The target was the DUF4426 domain-containing protein from Hahella.

Target sequence: MTRSLCFLLLTFIVRSALAETTGIPASVSQVQTKIVNGQVVRIVQHNMEINPIIQFEILSRPDFEPLQTLTVGELPYRVETLSLRDSSGAFVEKVIVGDTHISIVFEYFFIEGQSALFECQLPVSGKHFGSFQCSKE

Starting minibinder, 67 residues: MKDGELYEKEFKEPEEDGIKYYHDFFFFVNGKPRTQRLEFLDEEFYKKQLPQIKQAKEIILEELKKQ

Backbone model:
Amino acid sequence: MTRSLCFLLLTFIVRSALAETTGIPASVSQVQTKIVNGQVVRIVQHNMEINPIIQFEILSRPDFEPLQTLTVGELPYRVETLSLRDSSGAFVEKVIVGDTHISIVFEYFFIEGQSALFECQLPVSGKHFGSFQCSKE
Amino acid sequence: MKDGELYEKEFKEPEEDGIKYYHDFFFFVNGKPRTQRLEFLDEEFYKKQLPQIKQAKEIILEELKKQ
């Protein structure tokens, strides 16, 4: 009886450690998977009216488990940051896959009523993302 | 399509870099159309992601119950 209790407790701990799964939220509008610099990169776009973020993940092989996750809710531009949530609207216009980076072009609508295009780059080196940086087009 | 219903579509598209696999969800939340498109790298990746597709469907169905 006591030995069976210890066995069950150990089994429970192992199952708890292995039970973590990540579902795709209903707010997600698009998930893309690309090869960038030899890495499997998953790009998760949310519906900007519901959850104004974009997420990037590096996935392992062969199991395709997340190794690194980056969540972006702001566009770093010069010494400022432009919040996607504080905009009048923000839209992903295109996703461009380079050899060693991902480029995202955003159309950002300011509260004042004007818009601008921002090209943002995310480097991939080894199993890590570099610095997310944006420039105005 | 009724509120509380979920439509799914699977397809593949030949592209320059190979054949891409897609799984689309279409549904309505409070009268507004919503879509979720899942693009997969290739057939091997798609097959390994089937449990995640099922989980994504369950999450959407749970969201639909809230309206």
């Amino acid at each position: 009886m006591t030995r069976s209790l210890c066995f069950l407790l150990l089994t429970f701990i192992v199952r708890s450690a292995l039970a973590e799964t990540t579902g795709i939220p209903a707010s997600v509008s698009q998930v893309q998977t690309k090869i960038v610099n030899g890495q499997v990169v998953r790009i998760v776009q949310h519906n900007m009216e519901i959850n104004p973020i974009i997420q990037f993940e590096i996935l392992s092989r062969p199991d395709f488990e997340p190794l690194q996750t980056l969540t972006v809710g702001e566009l770093p531009y010069r010494v400022e940051t432009l919040s996607l949530r504080d905009s009048s609207g923000a839209f992903v216009e295109k996703v461009i896959v380079g050899d060693t980076h991902i480029s995202i072009v955003f159309e950002y609508f300011f509260i004042e009523g004007q818009s601008a295009l921002f090209e943002c780059q995310l480097p991939v080196s080894g199993k890590h993302f570099g610095s997310f940086q944006c420039s105005k087009e | 399509m009724k509120d509380g219903e979920l439509y799914e579509k699977e397809f593949k598209e030949p592209e320059e870099d190979g054949i891409k696999y897609y799984h689309d969800f279409f549904f309505f939340v409070n009268g507004k159309p919503r879509t979720q498109r899942l693009e997969f790298l290739d057939e091997e990746f798609y097959k390994k992601q089937l449990p995640q597709i099922k989980q994504a469907k369950e999450i959407i169905l749970e969201e639909l119950k809230k309206q």

None of these binders was made or assayed, and all structures and binding effects are computed predictions.

## Round 1: Gln36Met

Gln36Met, in the binder's third strand, greatly reduced predicted binding. Gln36 had hydrogen-bonded to the backbone of target Pro25 and Val28 and rested against Val28. Methionine, which lacks the amide for those bonds, found no stable contact. The binder shifted on the target, and its Ile60 lost contact with target Ala26, suggesting that the glutamine helped fix this loop against the binder. The starting design remained the parent sequence, on which further mutations were made.

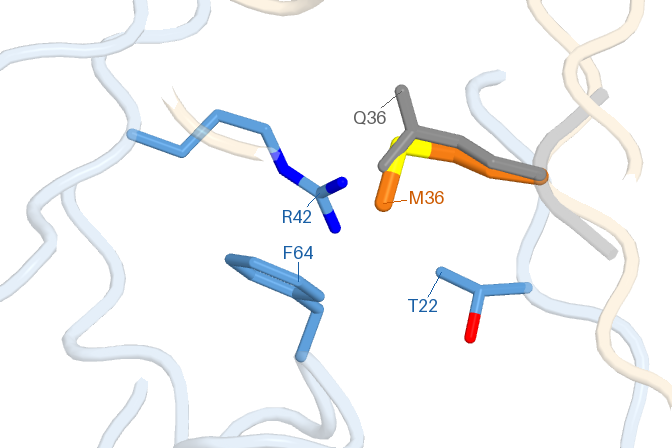
Gln36Met near target Thr22, Arg42 and Phe64, with the old binder laid onto the new pose (old side chain gray, new side chain orange, target residues blue). Only one of the repeated predictions is pictured each time, with dashes for its possible hydrogen bonds; the text goes by what most predictions agree on, which may be fewer bonds.

## Round 2: Lys48Gly

Lys48Gly, in the binder's helix, left predicted binding about the same and was not retained. Lys48 had hydrogen-bonded to the backbone of target Pro62 and lain against Phe64. Glycine did neither, and binder Ala56 also lost contact with target Ile24. The lysine's interactions therefore appeared dispensable.

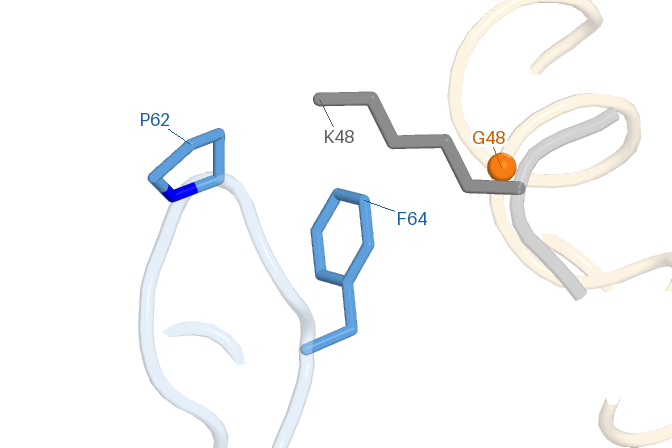
Lys48Gly beside target Pro62 and Phe64.

## Round 3: Phe45Pro and Lys48Ala

The helix mutations Phe45Pro and Lys48Ala together gave a poorer predicted binder and were dropped. Phe45 had spanned target Thr33, Leu59 and Phe64, whereas proline reached only Phe64. Ala48 still touched Phe64 but made no bond to Pro62. Elsewhere, binder Leu41 left target Thr33, and binder Glu39 traded its salt bridge with target Lys34 for a hydrogen bond to Gln30. Since Lys48 had seemed dispensable, the small, helix-disrupting proline was the likelier cause, although it was not tried alone.

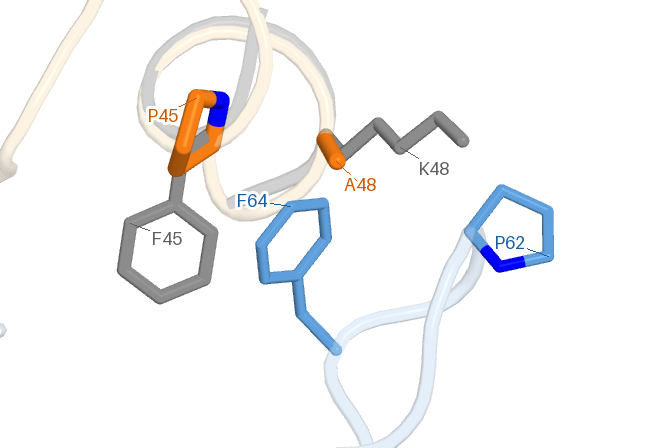
Phe45Pro and Lys48Ala near target Pro62 and Phe64, with the old binder laid onto the new pose.

## Round 4: Arg34Tyr

With Arg34Tyr in the third strand, the design was far less likely to bind, by the model, and the parent sequence stood. Arg34 had hydrogen-bonded to the backbone of target Ala26 while leaning on Ile50. The variant could not be placed reliably, so its contacts were unknown. A rigid aromatic ring may be a poor substitute for a flexible side chain that presents hydrogen-bond donors to a loop backbone.

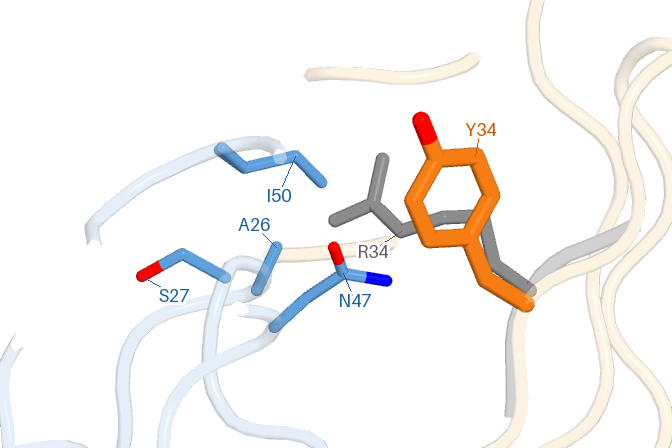
Arg34Tyr laid onto the earlier pose, with target Ala26, Ser27, Asn47 and Ile50.

## Round 5: Ile60Val

Ile60Val, late in the helix, was expected to be a much weaker binder and was discarded. Isoleucine had touched target Ala26, while valine, one carbon smaller, made no lasting contact. Reach toward the loop may have mattered, but so small a contact hardly explained so large an effect.

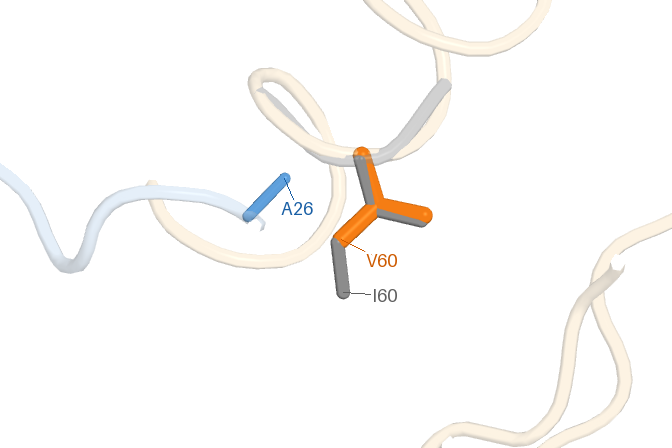
Ile60Val beside target Ala26.

## Round 6: Ala56Met

Predicted binding fell sharply with the helix mutation Ala56Met, which was rejected. The methyl group of Ala56 had sat against target Ile24, and with methionine no dependable bound arrangement emerged. Contact through so short a side chain implied a close approach between helix and target loop, probably with little room for a longer one.

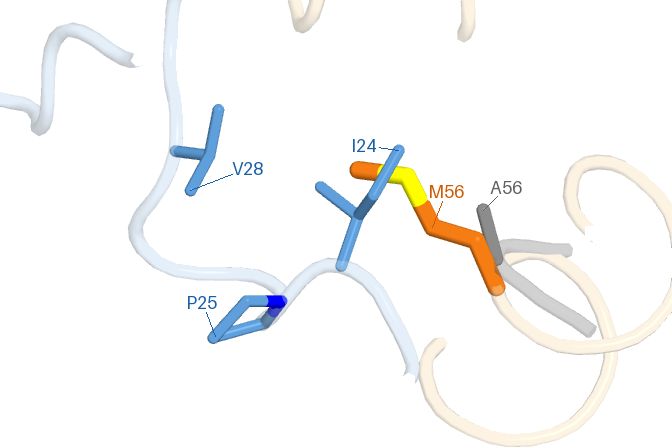
Ala56Met laid onto the earlier pose, with target Ile24, Pro25 and Val28.

## Round 7: Ala56Phe

Ala56Phe was likewise a far poorer predicted binder and was set aside. The alanine's fit against target Ile24 again gave way to an uncertain complex. Methionine and phenylalanine both suit an isoleucine chemically, so their shared result pointed to size as the limit here.

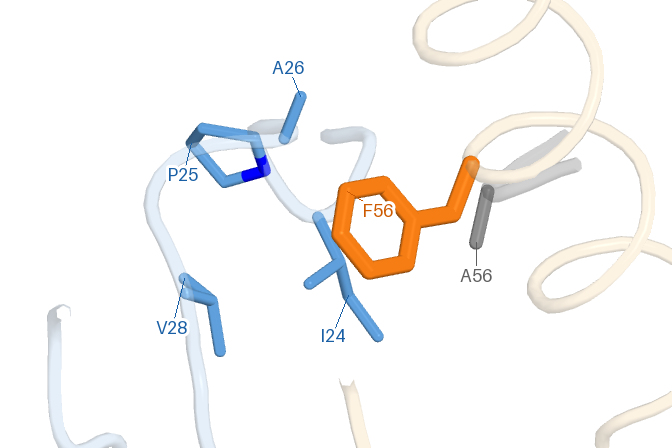
Ala56Phe laid onto the earlier pose, with target Ile24, Pro25, Ala26 and Val28.

## Round 8: Glu39Asp

Predicted binding was essentially unchanged by Glu39Asp, in the third strand, and the parent sequence kept its glutamate. Both residues used their backbone to hydrogen-bond with target Val31 and Thr33, and both touched Gln32. The shorter aspartate lost the salt bridge to target Lys34 but added a bond to the Thr33 backbone, while binder Ala56 lost contact with target Ile24. Either the salt bridge contributed little beside the strand pairing, or the new bond compensated for it.

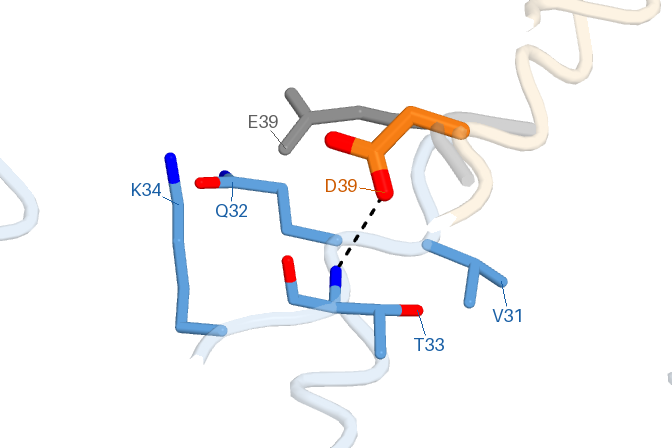
Glu39Asp alongside target Val31, Gln32, Thr33 and Lys34.

## Round 9: Phe45Tyr

Phe45Tyr, in the helix, made the design much less likely to bind, by the model, and was not kept. Phenylalanine had nestled among target Thr33, Leu59 and Phe64, but the tyrosine variant had no well-defined position on the target. The added hydroxyl may have crowded this largely nonpolar patch or been buried without a hydrogen-bonding partner.

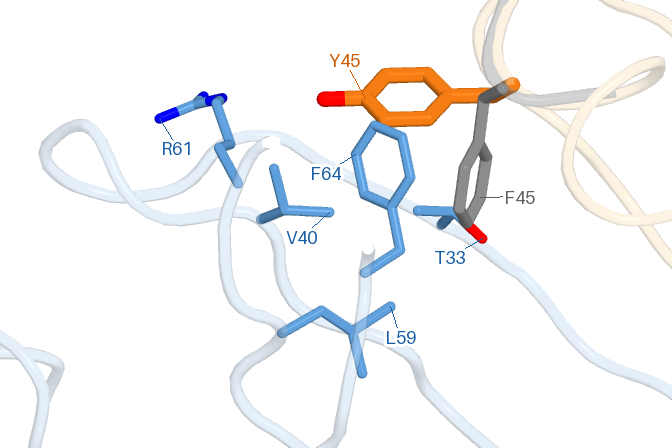
Phe45Tyr laid onto the earlier pose, with target Thr33, Val40, Leu59, Arg61 and Phe64.

## Round 10: Thr35Ser and Glu39Arg

Combining Thr35Ser and Glu39Arg in the third strand severely reduced predicted binding, and neither was retained. Thr35 had only grazed target Val28 and Ser29, whereas Glu39 had paired with the target strand and formed a salt bridge to Lys34. The variant's placement was too uncertain to assign contacts. Repulsion between the arginine and target Lys34 was plausible, but serine also favors strands less than threonine does, and the effects could not be separated.

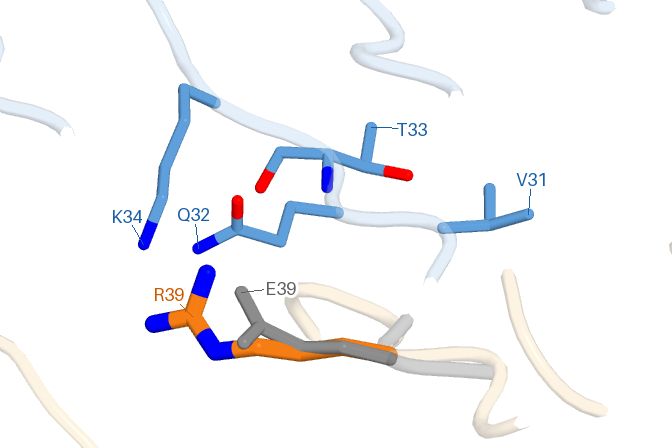
Glu39Arg laid onto the earlier pose, with target Val31, Gln32, Thr33 and Lys34.

## Round 11: Ile59Ser

Ile59Ser, in the helix, improved predicted binding, and the variant became the parent sequence. Ile59 had touched target Gly23 and Pro25, and serine kept only Pro25. One helical turn away, however, binder Gln55 gained contact with target Ile24 and a hydrogen bond to its backbone. Removing a bulky, branched side chain may have let the loop settle more favorably along the helix.

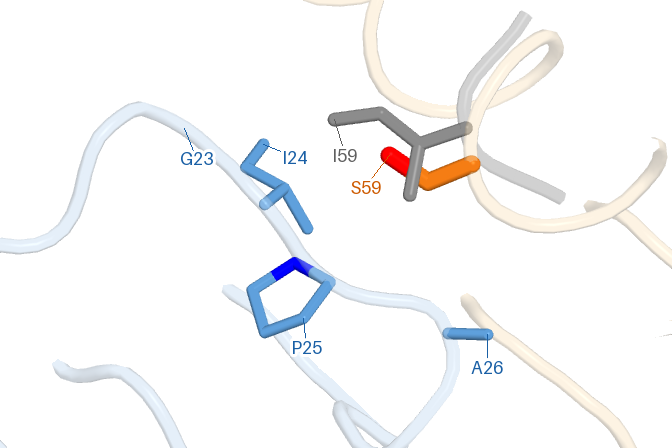
Ile59Ser beside target Gly23, Ile24, Pro25 and Ala26.

## Round 12: Arg37Glu and Glu44Asp

Arg37Glu in the third strand and Glu44Asp in the helix made no appreciable difference to predicted binding and were not carried forward. Position 37 kept its backbone hydrogen bonds with target Ser29 and Val31 despite the charge reversal, consistent with a role played by the main chain. Asp44 only brushed target Phe64, against which Glu44 had rested, and binder Lys48 lost a salt bridge that it made with target Asp63 in the new parent sequence.

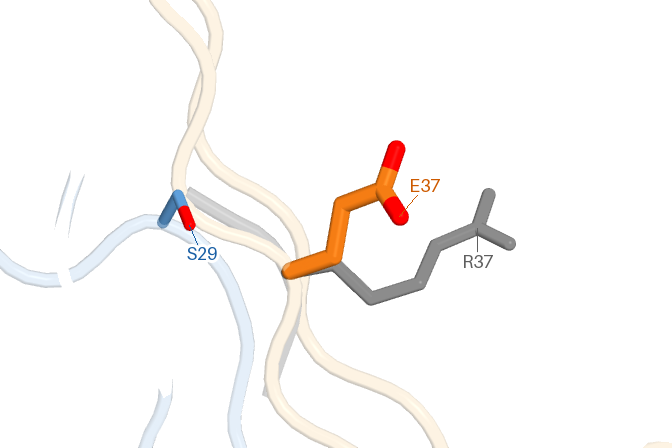
Arg37Glu beside target Ser29.

## Round 13: Gln36Met with Ser59 present

Gln36Met, now made alongside Ser59, left predicted binding roughly level with that of the parent sequence and was not adopted. The glutamine's bonds to target Pro25 and Val28 were again lost, but this time methionine lay against Ile24, Ala26 and Val28. Binder Ser59 gained a hydrogen bond to the backbone of target Ala26, while binder Leu38 lost contact with target Ile24. The serine may have provided another hold on the loop, which would explain the contrast with round 1.

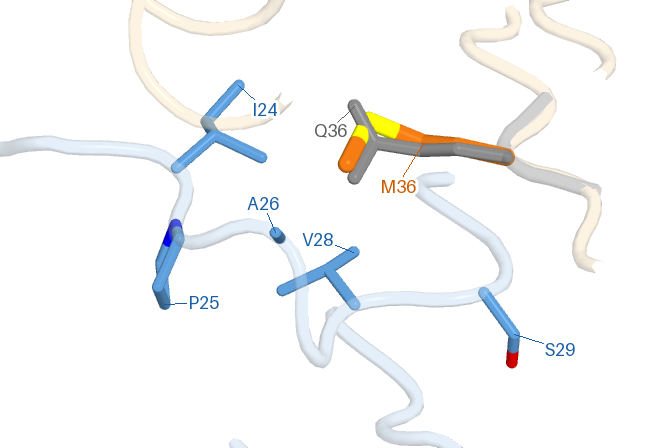
Gln36Met among target Ile24, Pro25, Ala26, Val28 and Ser29.

## Round 14: Arg34Gln and Leu41Lys

The variant with Arg34Gln in the third strand and Leu41Lys in the following loop was expected to be a far weaker binder and was rejected. Arg34 had engaged target Ala26 and Ile50, and Leu41 had lain among target Thr33, Lys34, Ile35 and Val40. No reliable complex was obtained for the variant. Glutamine may have been too short to replace arginine, and lysine would bring a positive charge to a partly hydrophobic site beside target Lys34. Either or both could have been responsible.

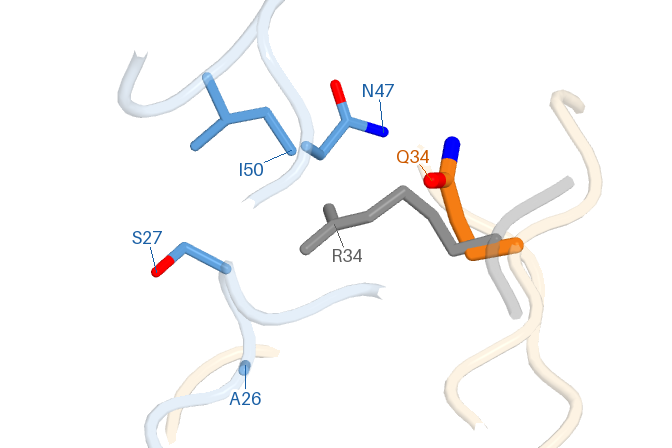
Arg34Gln laid onto the earlier pose, with target Ala26, Ser27, Asn47 and Ile50.

## Round 15: Lys20Tyr and Arg34Tyr

Lys20Tyr in the second strand, paired with Arg34Tyr, produced a much poorer predicted binder, and the parent sequence stood. Tyr20 removed a positive charge near target Lys34 but scarcely reached that residue. Tyr34 preserved the contact with target Ile50 without the hydrogen bond to Ala26. Binder Leu41 and Gln55 also lost their packing against target Val40 and Ile24, respectively, and binder Lys48 its salt bridge to target Asp63. Because Arg34Tyr alone had been damaging in round 4, it was the probable cause here.

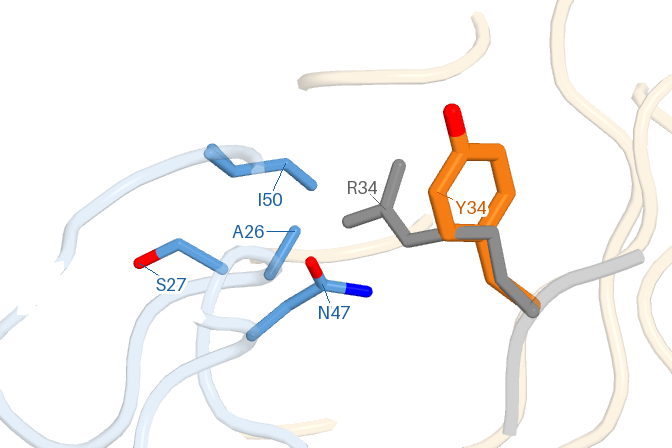
Arg34Tyr near target Ala26, Ser27, Asn47 and Ile50.

## Round 16: Arg37Lys and Gln52Leu

Arg37Lys in the third strand and Gln52Leu in the helix gave a better predicted binder, and both entered the parent sequence. Lys37 made the same backbone bonds to target Ser29 and Val31 as arginine had. Gln52 had only skimmed target Gly23, Ile24 and Arg42, whereas leucine settled against Gly23 and Ile24. Added hydrophobic contact with the loop was the likelier explanation, although neither mutation was examined alone.

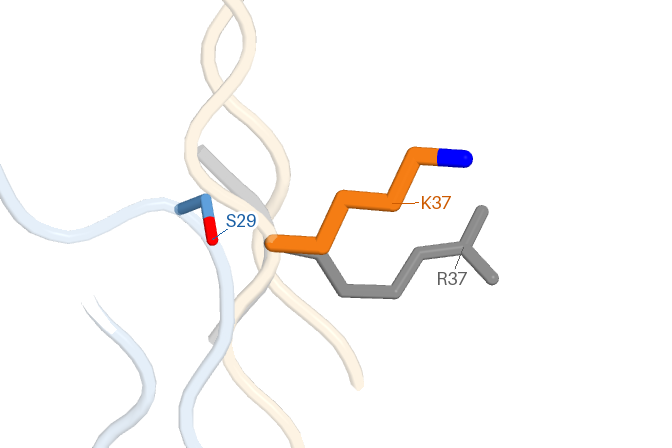
Arg37Lys beside target Ser29.

## Round 17: Gln36Met with Lys37, Leu52 and Ser59 present

In the updated parent sequence, Gln36Met left predicted binding largely unchanged and was not retained. Methionine again exchanged the hydrogen bonds to the target loop for contact with Ile24, Ala26 and Val28. Binder Ser59 gained bonds to the backbone of target Ile24 and Ala26, which lost their contacts with binder Leu38 and Ile60, respectively. This fitted the compensating role inferred for the serine.

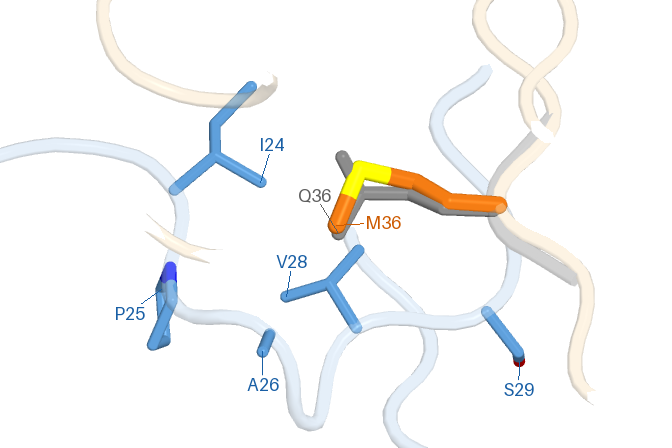
Gln36Met with target Ile24, Pro25, Ala26, Val28 and Ser29.

## Round 18: Gln36Met and Leu61Lys

With Gln36Met and the helix mutation Leu61Lys, the design was about as likely to bind as the parent sequence, by the model, and neither was adopted. Met36 and Ser59 engaged the target loop as in round 17, while binder Leu41 lost contact with target Lys34 and binder Ile60 with target Ala26. Neither leucine nor lysine at position 61 touched the target consistently, which probably explained why a charge was tolerated there.

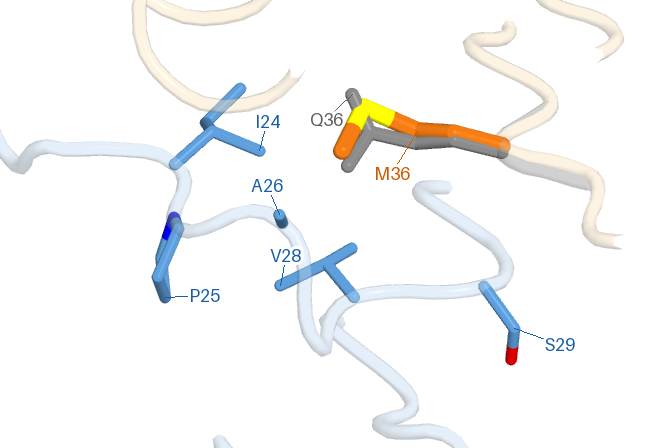
Gln36Met near target Ile24, Pro25, Ala26, Val28 and Ser29.

## The final design and the target's preferences

The best design was that of round 16, which carried Arg37Lys, Gln52Leu and Ile59Ser. It was expected to be a stronger binder than the starting design, and its interface was predicted with confidence.

Final sequence: MKDGELYEKEFKEPEEDGIKYYHDFFFFVNGKPRTQKLEFLDEEFYKKQLPLIKQAKESILEELKKQ

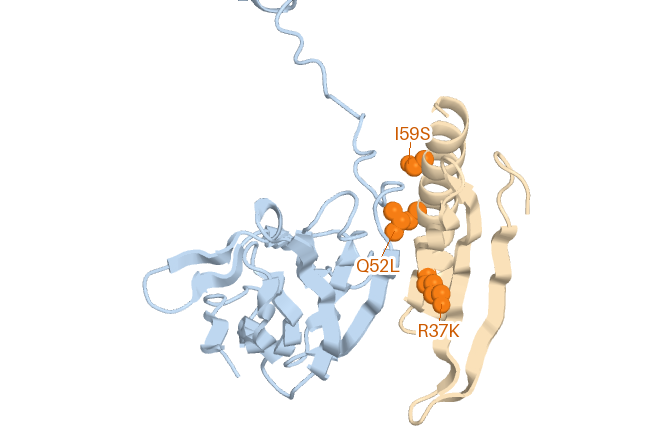
The final complex, with the target in pale blue, the binder in pale orange and the side chains that differ from the start as orange spheres.

The predictions favored a binder that paired its third strand with the target strand from Ser29 to Thr33. Binder positions 37 and 39 did this through their backbones: the first accepted arginine, lysine or glutamate, and the second either acidic residue. Nearby, the favored designs kept a hydrophobic Leu41 against target Ile35 and Val40, and the nonpolar ring of Phe45 against target Thr33, Leu59 and Phe64. Tyrosine at 45 was strongly disfavored. Proline at 45 and positive charges at 39 or 41 also appeared unwelcome, though each was seen only in a double mutant.

Along the target loop from Gly23 to Val28, the predictions favored hydrogen bonds to the backbone combined with closely fitted packing. On the binder, this meant arginine rather than tyrosine at 34, glutamine at 55, and probably leucine at 52. It also meant alanine rather than a bulky residue at 56, a small polar serine at 59, and isoleucine rather than valine at 60. Glutamine was the safer choice at 36, since methionine was tolerated only when Ser59 was present. Binder positions 44, 48 and 61 appeared more forgiving, within the few substitutions tried.